# Fitting a nanobody to an acetyltransferase

A tryptophan flanked by two acidic residues marks this site on an acetyltransferase from Alteromonadales. It sits on a strand, near a helix and loop that carry arginines. All structures and binding outcomes described here were computed, and none was measured.

Target sequence: MEIRQASLDELLAVLTQIPEMQQLNDVAALQARIGERPYLALVAYRQQQPVACKLGYEWDQHTFYSWLGGVLPEQRKSGLAQRLLEQQQLWARQHGYQTMRVKSMNRYPNMLRLLINNGYQIVDYEHRGSPDNAKIYFAKSL

Starting nanobody: QVQLVESGGGLVQAGGSLRLSCAASGSLTSISRAGWYRQAPGKQRELVAAIFYRGKIYYADSVKGRFTLSRDNAKNTVYLQMNSLKPEDTAVYYCNVEDWRDYWGQGTQVTVSS

Predicted starting complex, target first:
């Protein structure tokens, strides 16, 4: 199993297979959102097959934002999300970022547990009509 | 807490111009990106133009050379000057600001008649 920096095309090939991630299916849309900001696209490979991904970009000169990611259902519970999170944080620290930001929701309990277990703190809660739709904002000092 | 107020939309003939404004009320702390999206009937919302905190401006290919994004930091306002409008520019235009939270305006209709 190998994690490496990858193209947005390679990342999207994984992302579109993840049930929760149906919203973005176009590389041009990903690039338009990121603009010319520094970004990191990570893809995990198992036997040369892409099975997980993580994408983030520079929020400002001190903050890196973890935007999108996921693990294929059949590859979950294998520690891939933890390893991708660790690689993203290492890359961000090496590139001078002082803070990681992440957004999540109550409907993704495994992601919430991952963030808390890795030292992310809840810094804001945005009520959006129901607990399932609320946005939960996390930050971590690097 | 923050509200984005769009203005400047309306009906215009092809070849005409409109200027959209988006003023933020309330406190913004760390703006990463501000700009405009649009959504035509039956289509997905698409990014039209955005200005990033480093000052670089992105334009969608379909509007390059016709639209100009600018920002007035003193008024917390972004502007979209839309020239040489085409019927395919008809859409609801939404102001968007990336800050701690992601803020959206209510939308302003732009209709370009042939």
């Amino acid at each position: 199993m190998e994690i490496r920096q990858a193209s947005l095309d390679e990342l999207l090939a994984v992302l579109t297979q993840i049930p929760e991630m149906q919203q973005l299916n176009d590389v041009a849309a990903l690039q338009a959102r990121i603009g010319e900001r520094p970004y990191l696209a990570l893809v995990a490979y198992r036997q040369q097959q892409p099975v997980a991904c993580k994408l983030g970009y520079e929020w400002d000169q001190h903050t890196f934002y973890s935007w999108l990611g996921g693990v294929l259902p059949e590859q979950r519970k294998s520690g891939l999300a933890q390893r991708l999170l660790e690689q993203q944080q290492l890359w961000a620290r090496q590139h001078g970022y002082q803070t990681m930001r992440v957004k999540s929701m109550n409907r993704y309990p495994n992601m919430l547990r991952l963030l808390i277990n890795n030292g992310y703190q809840i810094v804001d809660y945005e009520h959006r009509g129901s607990p399932d739709n609320a946005k939960i904002y996390f930050a971590k000092s690097l | 807490q923050v509200q984005l107020v769009e203005s400047g939309g309306g009906l215009v003939q092809a070849g005409g111009s409109l200027r959209l404004s988006c003023a933020a009320s309330g406190s913004l702390t760390s703006i990463s990106r501000a700009g405009w999206y649009r959504q035509a009937p039956g289509k997905q919302r698409e990014l039209v133009a955005a200005i990033f905190y480093r000052g670089k401006i992105y334009y969608a290919d379909s509007v390059k050379g016709r639209f100009t994004l600018s920002r007035d930091n003193a008024k917390n306002t972004v502007y979209l000057q839309m020239n040489s409008l085409k019927p395919e520019d008809t859409a609801v235009y939404y102001c968007n600001v990336e800050d701690w939270r992601d803020y959206w305006g209510q939308g302003t209709q732009v209709t370009v008649s042939s």

Numbering runs sequentially along each chain, without an antibody scheme. In the starting model, the binder's CDR1 met that tryptophan, Trp59, while CDR2 lay against target Glu36 and Glu58. CDR3 reached from target Arg33 and Arg37 to the strands around Asp124. Each variant was compared with the parent sequence, meaning the best design up to that point.

## Around the target's Trp59 and neighbouring strands

Changing binder serine 32 to histidine and arginine 33 to tyrosine in CDR1, with tyrosine 53 to asparagine in CDR2, seemed to leave predicted affinity far lower. The original residues had hydrogen-bonded to target Arg33, Arg37, Glu58, Trp59 and Gln61. The variant could not be placed reliably, and no single change could be blamed.

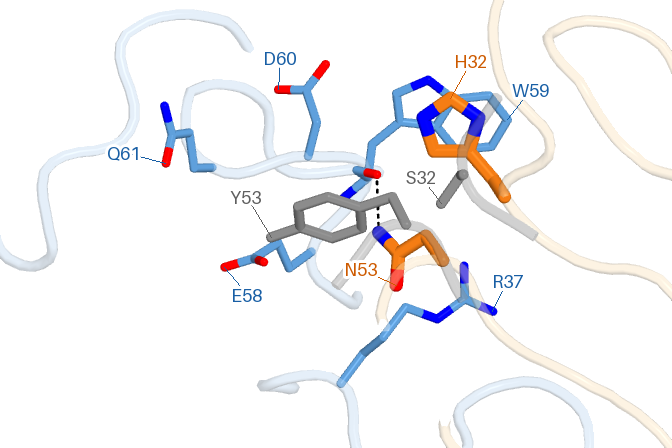
Serine 32 to histidine and tyrosine 53 to asparagine, with old side chains gray, new ones orange, and target Arg37, Glu58, Trp59, Asp60 and Gln61 blue. These views use one predicted model apiece and draw its polar contacts as dashes; the text follows the consensus of the predictions, so the two can differ.

The computed binding call for tryptophan 100 to phenylalanine, in CDR3, was essentially no change. The smaller ring still rested against target Arg101 and also reached Val123 and Asp124, suggesting that either aromatic could serve. The parent sequence was retained.

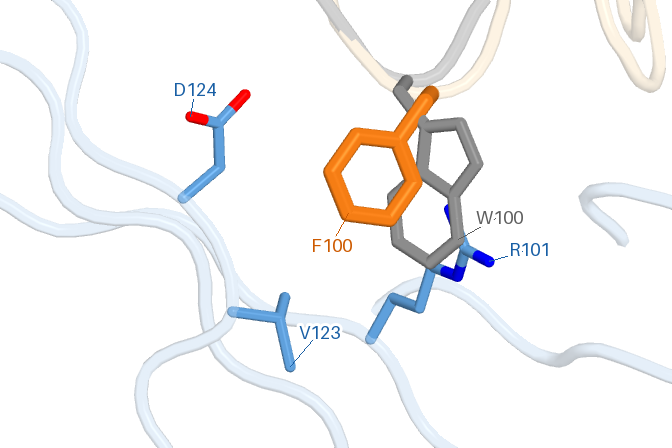
Tryptophan 100 to phenylalanine, beside target Arg101, Val123 and Asp124.

The tyrosine 53 to alanine variant was predicted to bind more strongly than the parent sequence. It gave up hydrogen bonds to target Glu58 and the Gln61 backbone, keeping only contact with Asp60. Meanwhile, binder Arg54 settled against target Gln61, and binder Tyr58 against target Glu36. Removing the ring may have let its neighbours fit better. Ala53 was carried forward.

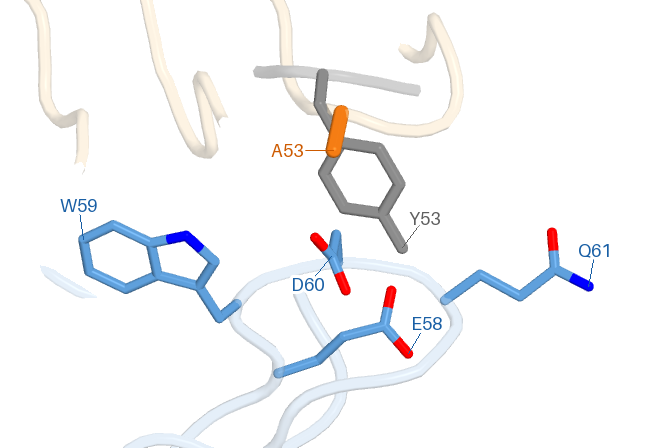
Tyrosine 53 to alanine, beside target Glu58, Trp59, Asp60 and Gln61.

Changing arginine 54 to threonine, in CDR2, appeared to lower modelled affinity. Arginine had formed a salt bridge with target Glu58 and leaned on Gln61, whereas the short, neutral threonine found no lasting partner. CDR1 also lost hydrogen bonds to target Trp59 and Arg33.

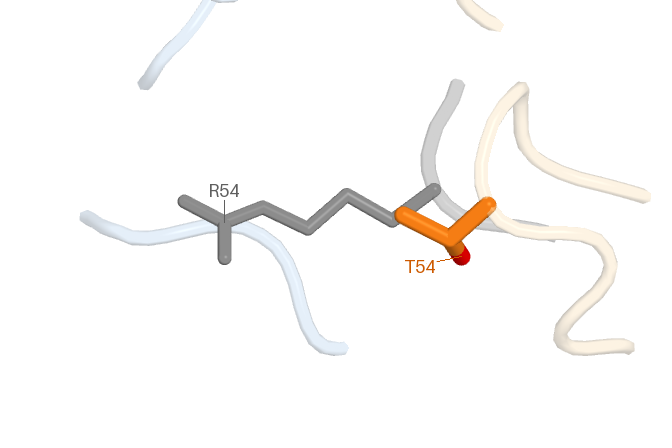
Arginine 54 to threonine, with the old binder laid onto the new pose and no target residue near enough to draw.

For serine 32 to arginine, the prediction was about the same binding. Arginine kept serine's contact with target Trp59 and the hydrogen bond to its backbone, but lost the bond to Arg37. Other CDR1 hydrogen bonds disappeared as CDR2 gained packing, perhaps in compensation. Serine stayed.

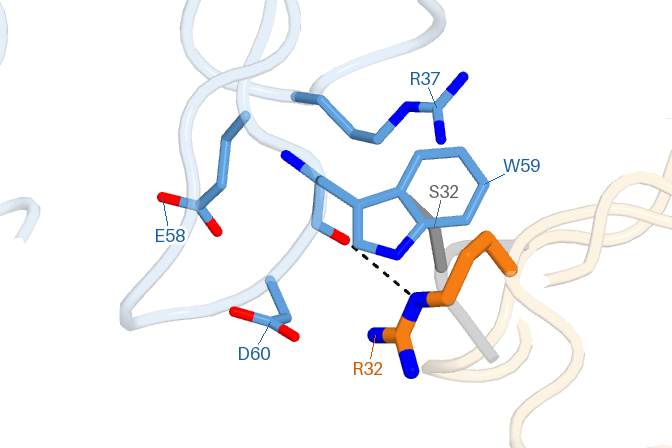
Serine 32 to arginine, beside target Arg37, Glu58, Trp59 and Asp60.

The arginine 54 to alanine variant was a weaker predicted binder than the parent sequence. The contacts with target Glu58 and Gln61 vanished while the rest of the interface held, which pointed more directly to the value of arginine's charge and reach.

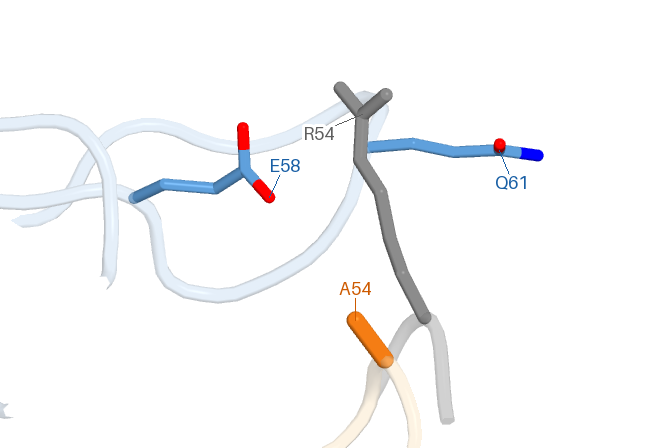
Arginine 54 to alanine, beside target Glu58 and Gln61.

## Between the target's helix, loop and Glu58

Together, binder arginine 33 to leucine, phenylalanine 52 to alanine and glutamate 98 to glutamine, one in each CDR, seemed to leave computed affinity far lower. In the parent sequence, binder Arg33 had bonded to the backbone of target Arg33, Phe52 had lain against target Arg37, and Glu98 had formed salt bridges with those target arginines. No dependable complex emerged. Losing the negative charge was a plausible cause, but this variant did not isolate it.

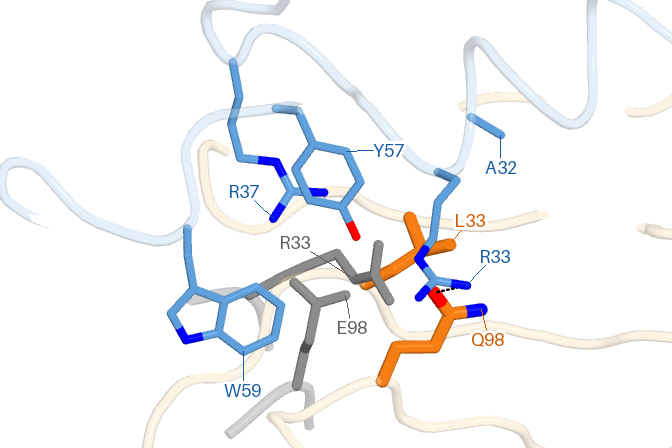
Glutamate 98 to glutamine and arginine 33 to leucine, beside target Arg33, Arg37, Tyr57 and Trp59.

The predicted result for arginine 54 to isoleucine was a large loss. A branched hydrocarbon could not replace the salt bridge to target Glu58. With no trustworthy model of the complex, it remained unclear why this fared worse than threonine or alanine.

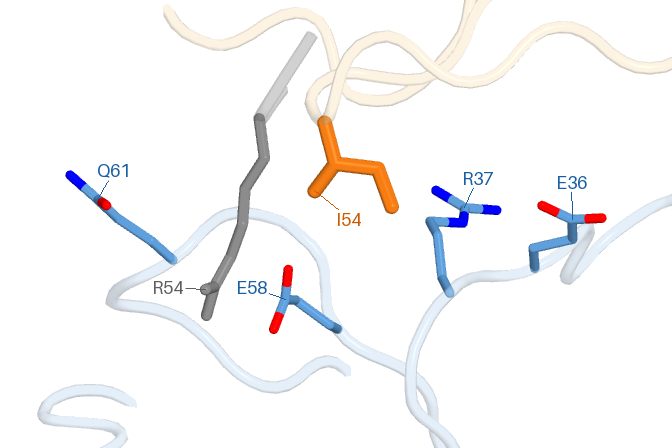
Arginine 54 to isoleucine, beside target Glu36, Arg37, Glu58 and Gln61.

The phenylalanine 52 to glycine variant was much like the parent sequence in modelled binding. The ring's contact with target Arg37 disappeared, but binder Arg33 now touched that residue and bonded to the backbone of target Ala32, possibly making up the difference. Glycine was not adopted.

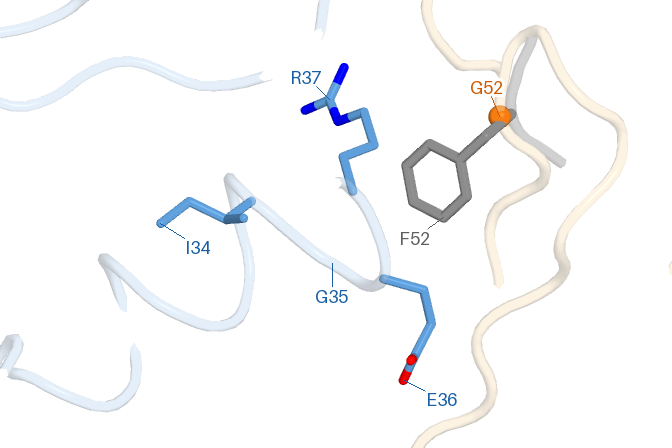
Phenylalanine 52 to glycine, beside target Ile34, Gly35, Glu36 and Arg37.

Changing serine 32 to tyrosine appeared to reduce predicted affinity sharply. Serine had hydrogen-bonded to target Arg37 and the Trp59 backbone, whereas the variant had no convincing bound position. Since flexible arginine had been tolerated, the trouble was probably the ring's rigid bulk.

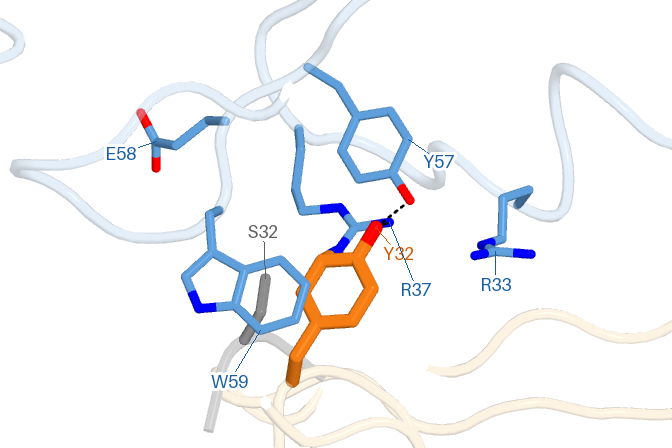
Serine 32 to tyrosine, beside target Arg33, Arg37, Tyr57 and Trp59.

The computed call for phenylalanine 52 to tyrosine was a gain in binding. Phenylalanine had touched only target Arg37, but tyrosine lay along Gly35, Glu36 and Arg37 and hydrogen-bonded to the Glu36 backbone. Loops often leave backbone groups available, so the added hydroxyl may have anchored the ring. Tyr52 joined Ala53 in the parent sequence.

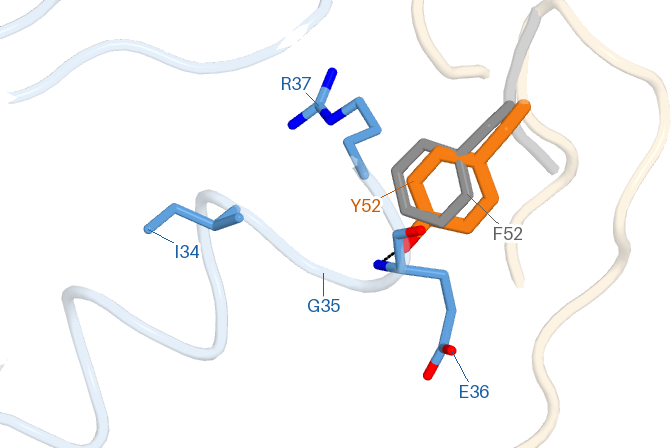
Phenylalanine 52 to tyrosine, beside target Ile34, Gly35, Glu36 and Arg37.

## CDR3 and the other binder loops

Changing glutamate 98 to tyrosine seemed to leave expected affinity much lower. Glutamate had paired with target Arg33 and Arg37, bonded to Tyr57 and touched Trp59. No reliable arrangement was found for the variant, whose large neutral ring presumably suited this positive patch poorly.

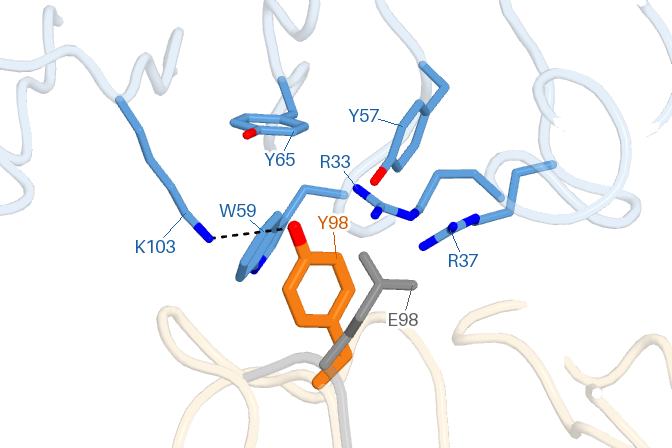
Glutamate 98 to tyrosine, beside target Arg33, Arg37, Tyr57 and Trp59.

On the updated parent sequence, the prediction for tryptophan 100 to phenylalanine was no real change in binding. Both rings touched target Arg101 and Tyr137. Phenylalanine traded Val123 for Val102 and Lys103, and its backbone bonded to Lys103. The new contacts brought no evident advantage, and tryptophan stayed.

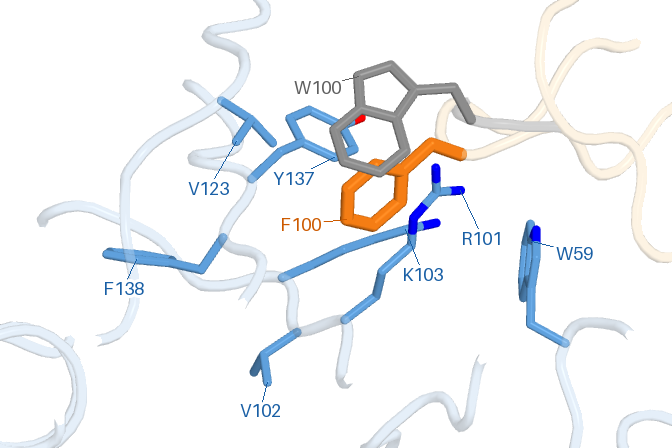
Tryptophan 100 to phenylalanine, beside target Arg101, Val102, Lys103, Val123 and Tyr137.

The CDR3 variant combining glutamate 98 to aspartate, tryptophan 100 to phenylalanine and aspartate 102 to glutamate was predicted to bind about as well as the parent sequence. The shorter Asp98 kept the salt bridge to target Arg33 but lost Arg37 and Tyr57. Binder Glu102 reached target Arg33, where aspartate had lacked a steady partner, and Phe100 again engaged target Lys103. Gains and losses may have cancelled, and the set was not kept.

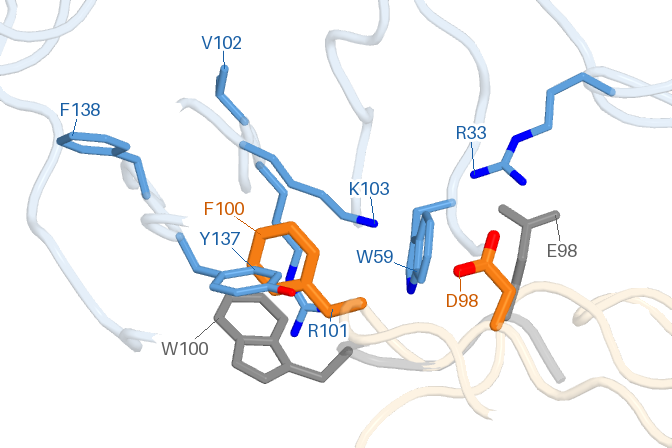
Tryptophan 100 to phenylalanine and glutamate 98 to aspartate, beside target Arg33, Trp59, Arg101 and Lys103.

Changing tyrosine 58 to serine in CDR2, with tryptophan 100 to phenylalanine and aspartate 102 to glutamate, appeared to raise modelled affinity. Ser58 touched target Glu36 as tyrosine had, Phe100 exchanged target Val123 for packing and a backbone hydrogen bond with Lys103, and Glu102 only grazed target Arg33. These contacts did not clearly explain the gain, and no change could be credited alone. All three were carried forward.

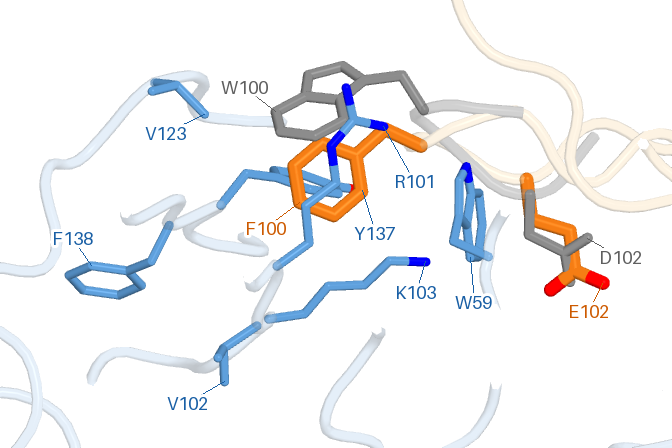
Tryptophan 100 to phenylalanine and aspartate 102 to glutamate, with target Arg101, Lys103 and Tyr137.

The computed binding call for glutamate 98 to alanine was a loss. The salt bridges to target Arg33 and Arg37 disappeared, and alanine scarcely reached Trp59. Binder Tyr52 also let go of target Gly35 and Glu36, suggesting that the acid had helped to seat CDR2.

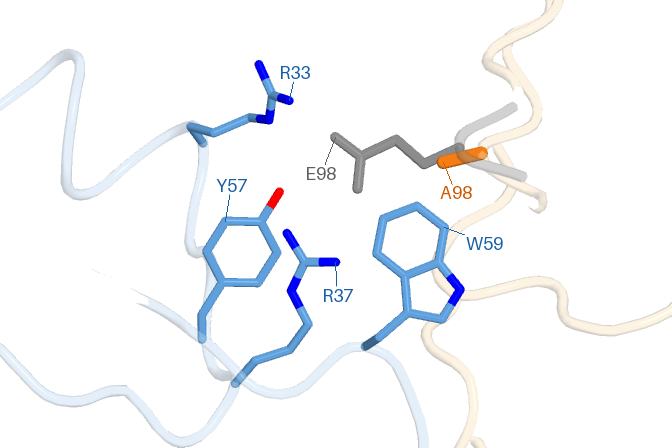
Glutamate 98 to alanine, beside target Arg33, Arg37, Tyr57 and Trp59.

The serine 32 to tryptophan variant was a far weaker predicted binder than the parent sequence. Serine had fitted against target Arg37 and Trp59, while tryptophan yielded no credible complex. As with tyrosine, a rigid ring probably lacked room.

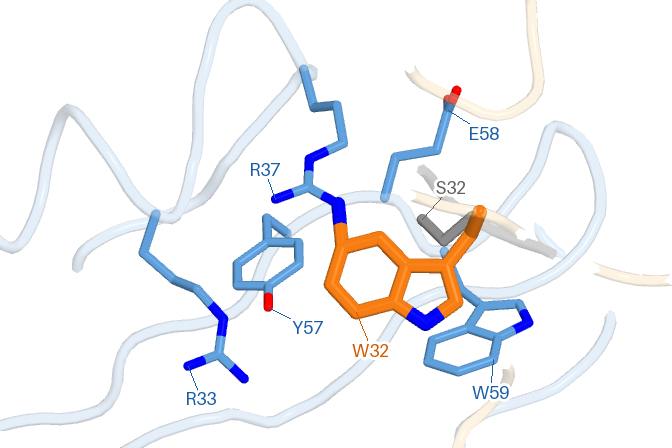
Serine 32 to tryptophan, beside target Arg33, Arg37, Tyr57 and Trp59.

## The whole interface

The best design carried Tyr52, Ala53, Ser58, Phe100 and Glu102. It was predicted to bind far better than the starting nanobody, with a confidently modelled interface.

Final sequence: QVQLVESGGGLVQAGGSLRLSCAASGSLTSISRAGWYRQAPGKQRELVAAIYARGKISYADSVKGRFTLSRDNAKNTVYLQMNSLKPEDTAVYYCNVEDFREYWGQGTQVTVSS

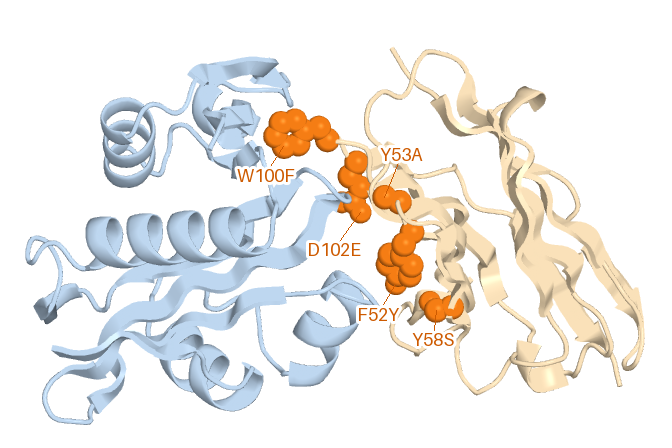
The final complex, with the target pale blue, the binder pale orange and side chains that differ from the start as orange spheres.

The predictions favored complementary charges: glutamate at binder position 98 facing target Arg33 and Arg37, and arginine at 54 facing target Glu58. They also favored tyrosine at 52 along the target's loop and a small alanine at 53. Serine suited position 32 beside target Trp59, although arginine was tolerated. Either tested aromatic served at 100, while Ser58 and Glu102 were supported only in combination with Phe100.

Binder Ser30, Lys56 and Arg101 kept polar contacts with target Trp59, Glu36 and Asp124, respectively, but were never varied. What the predictions argued against most consistently was an aromatic ring at binder position 32 or a neutral side chain at 54 or 98.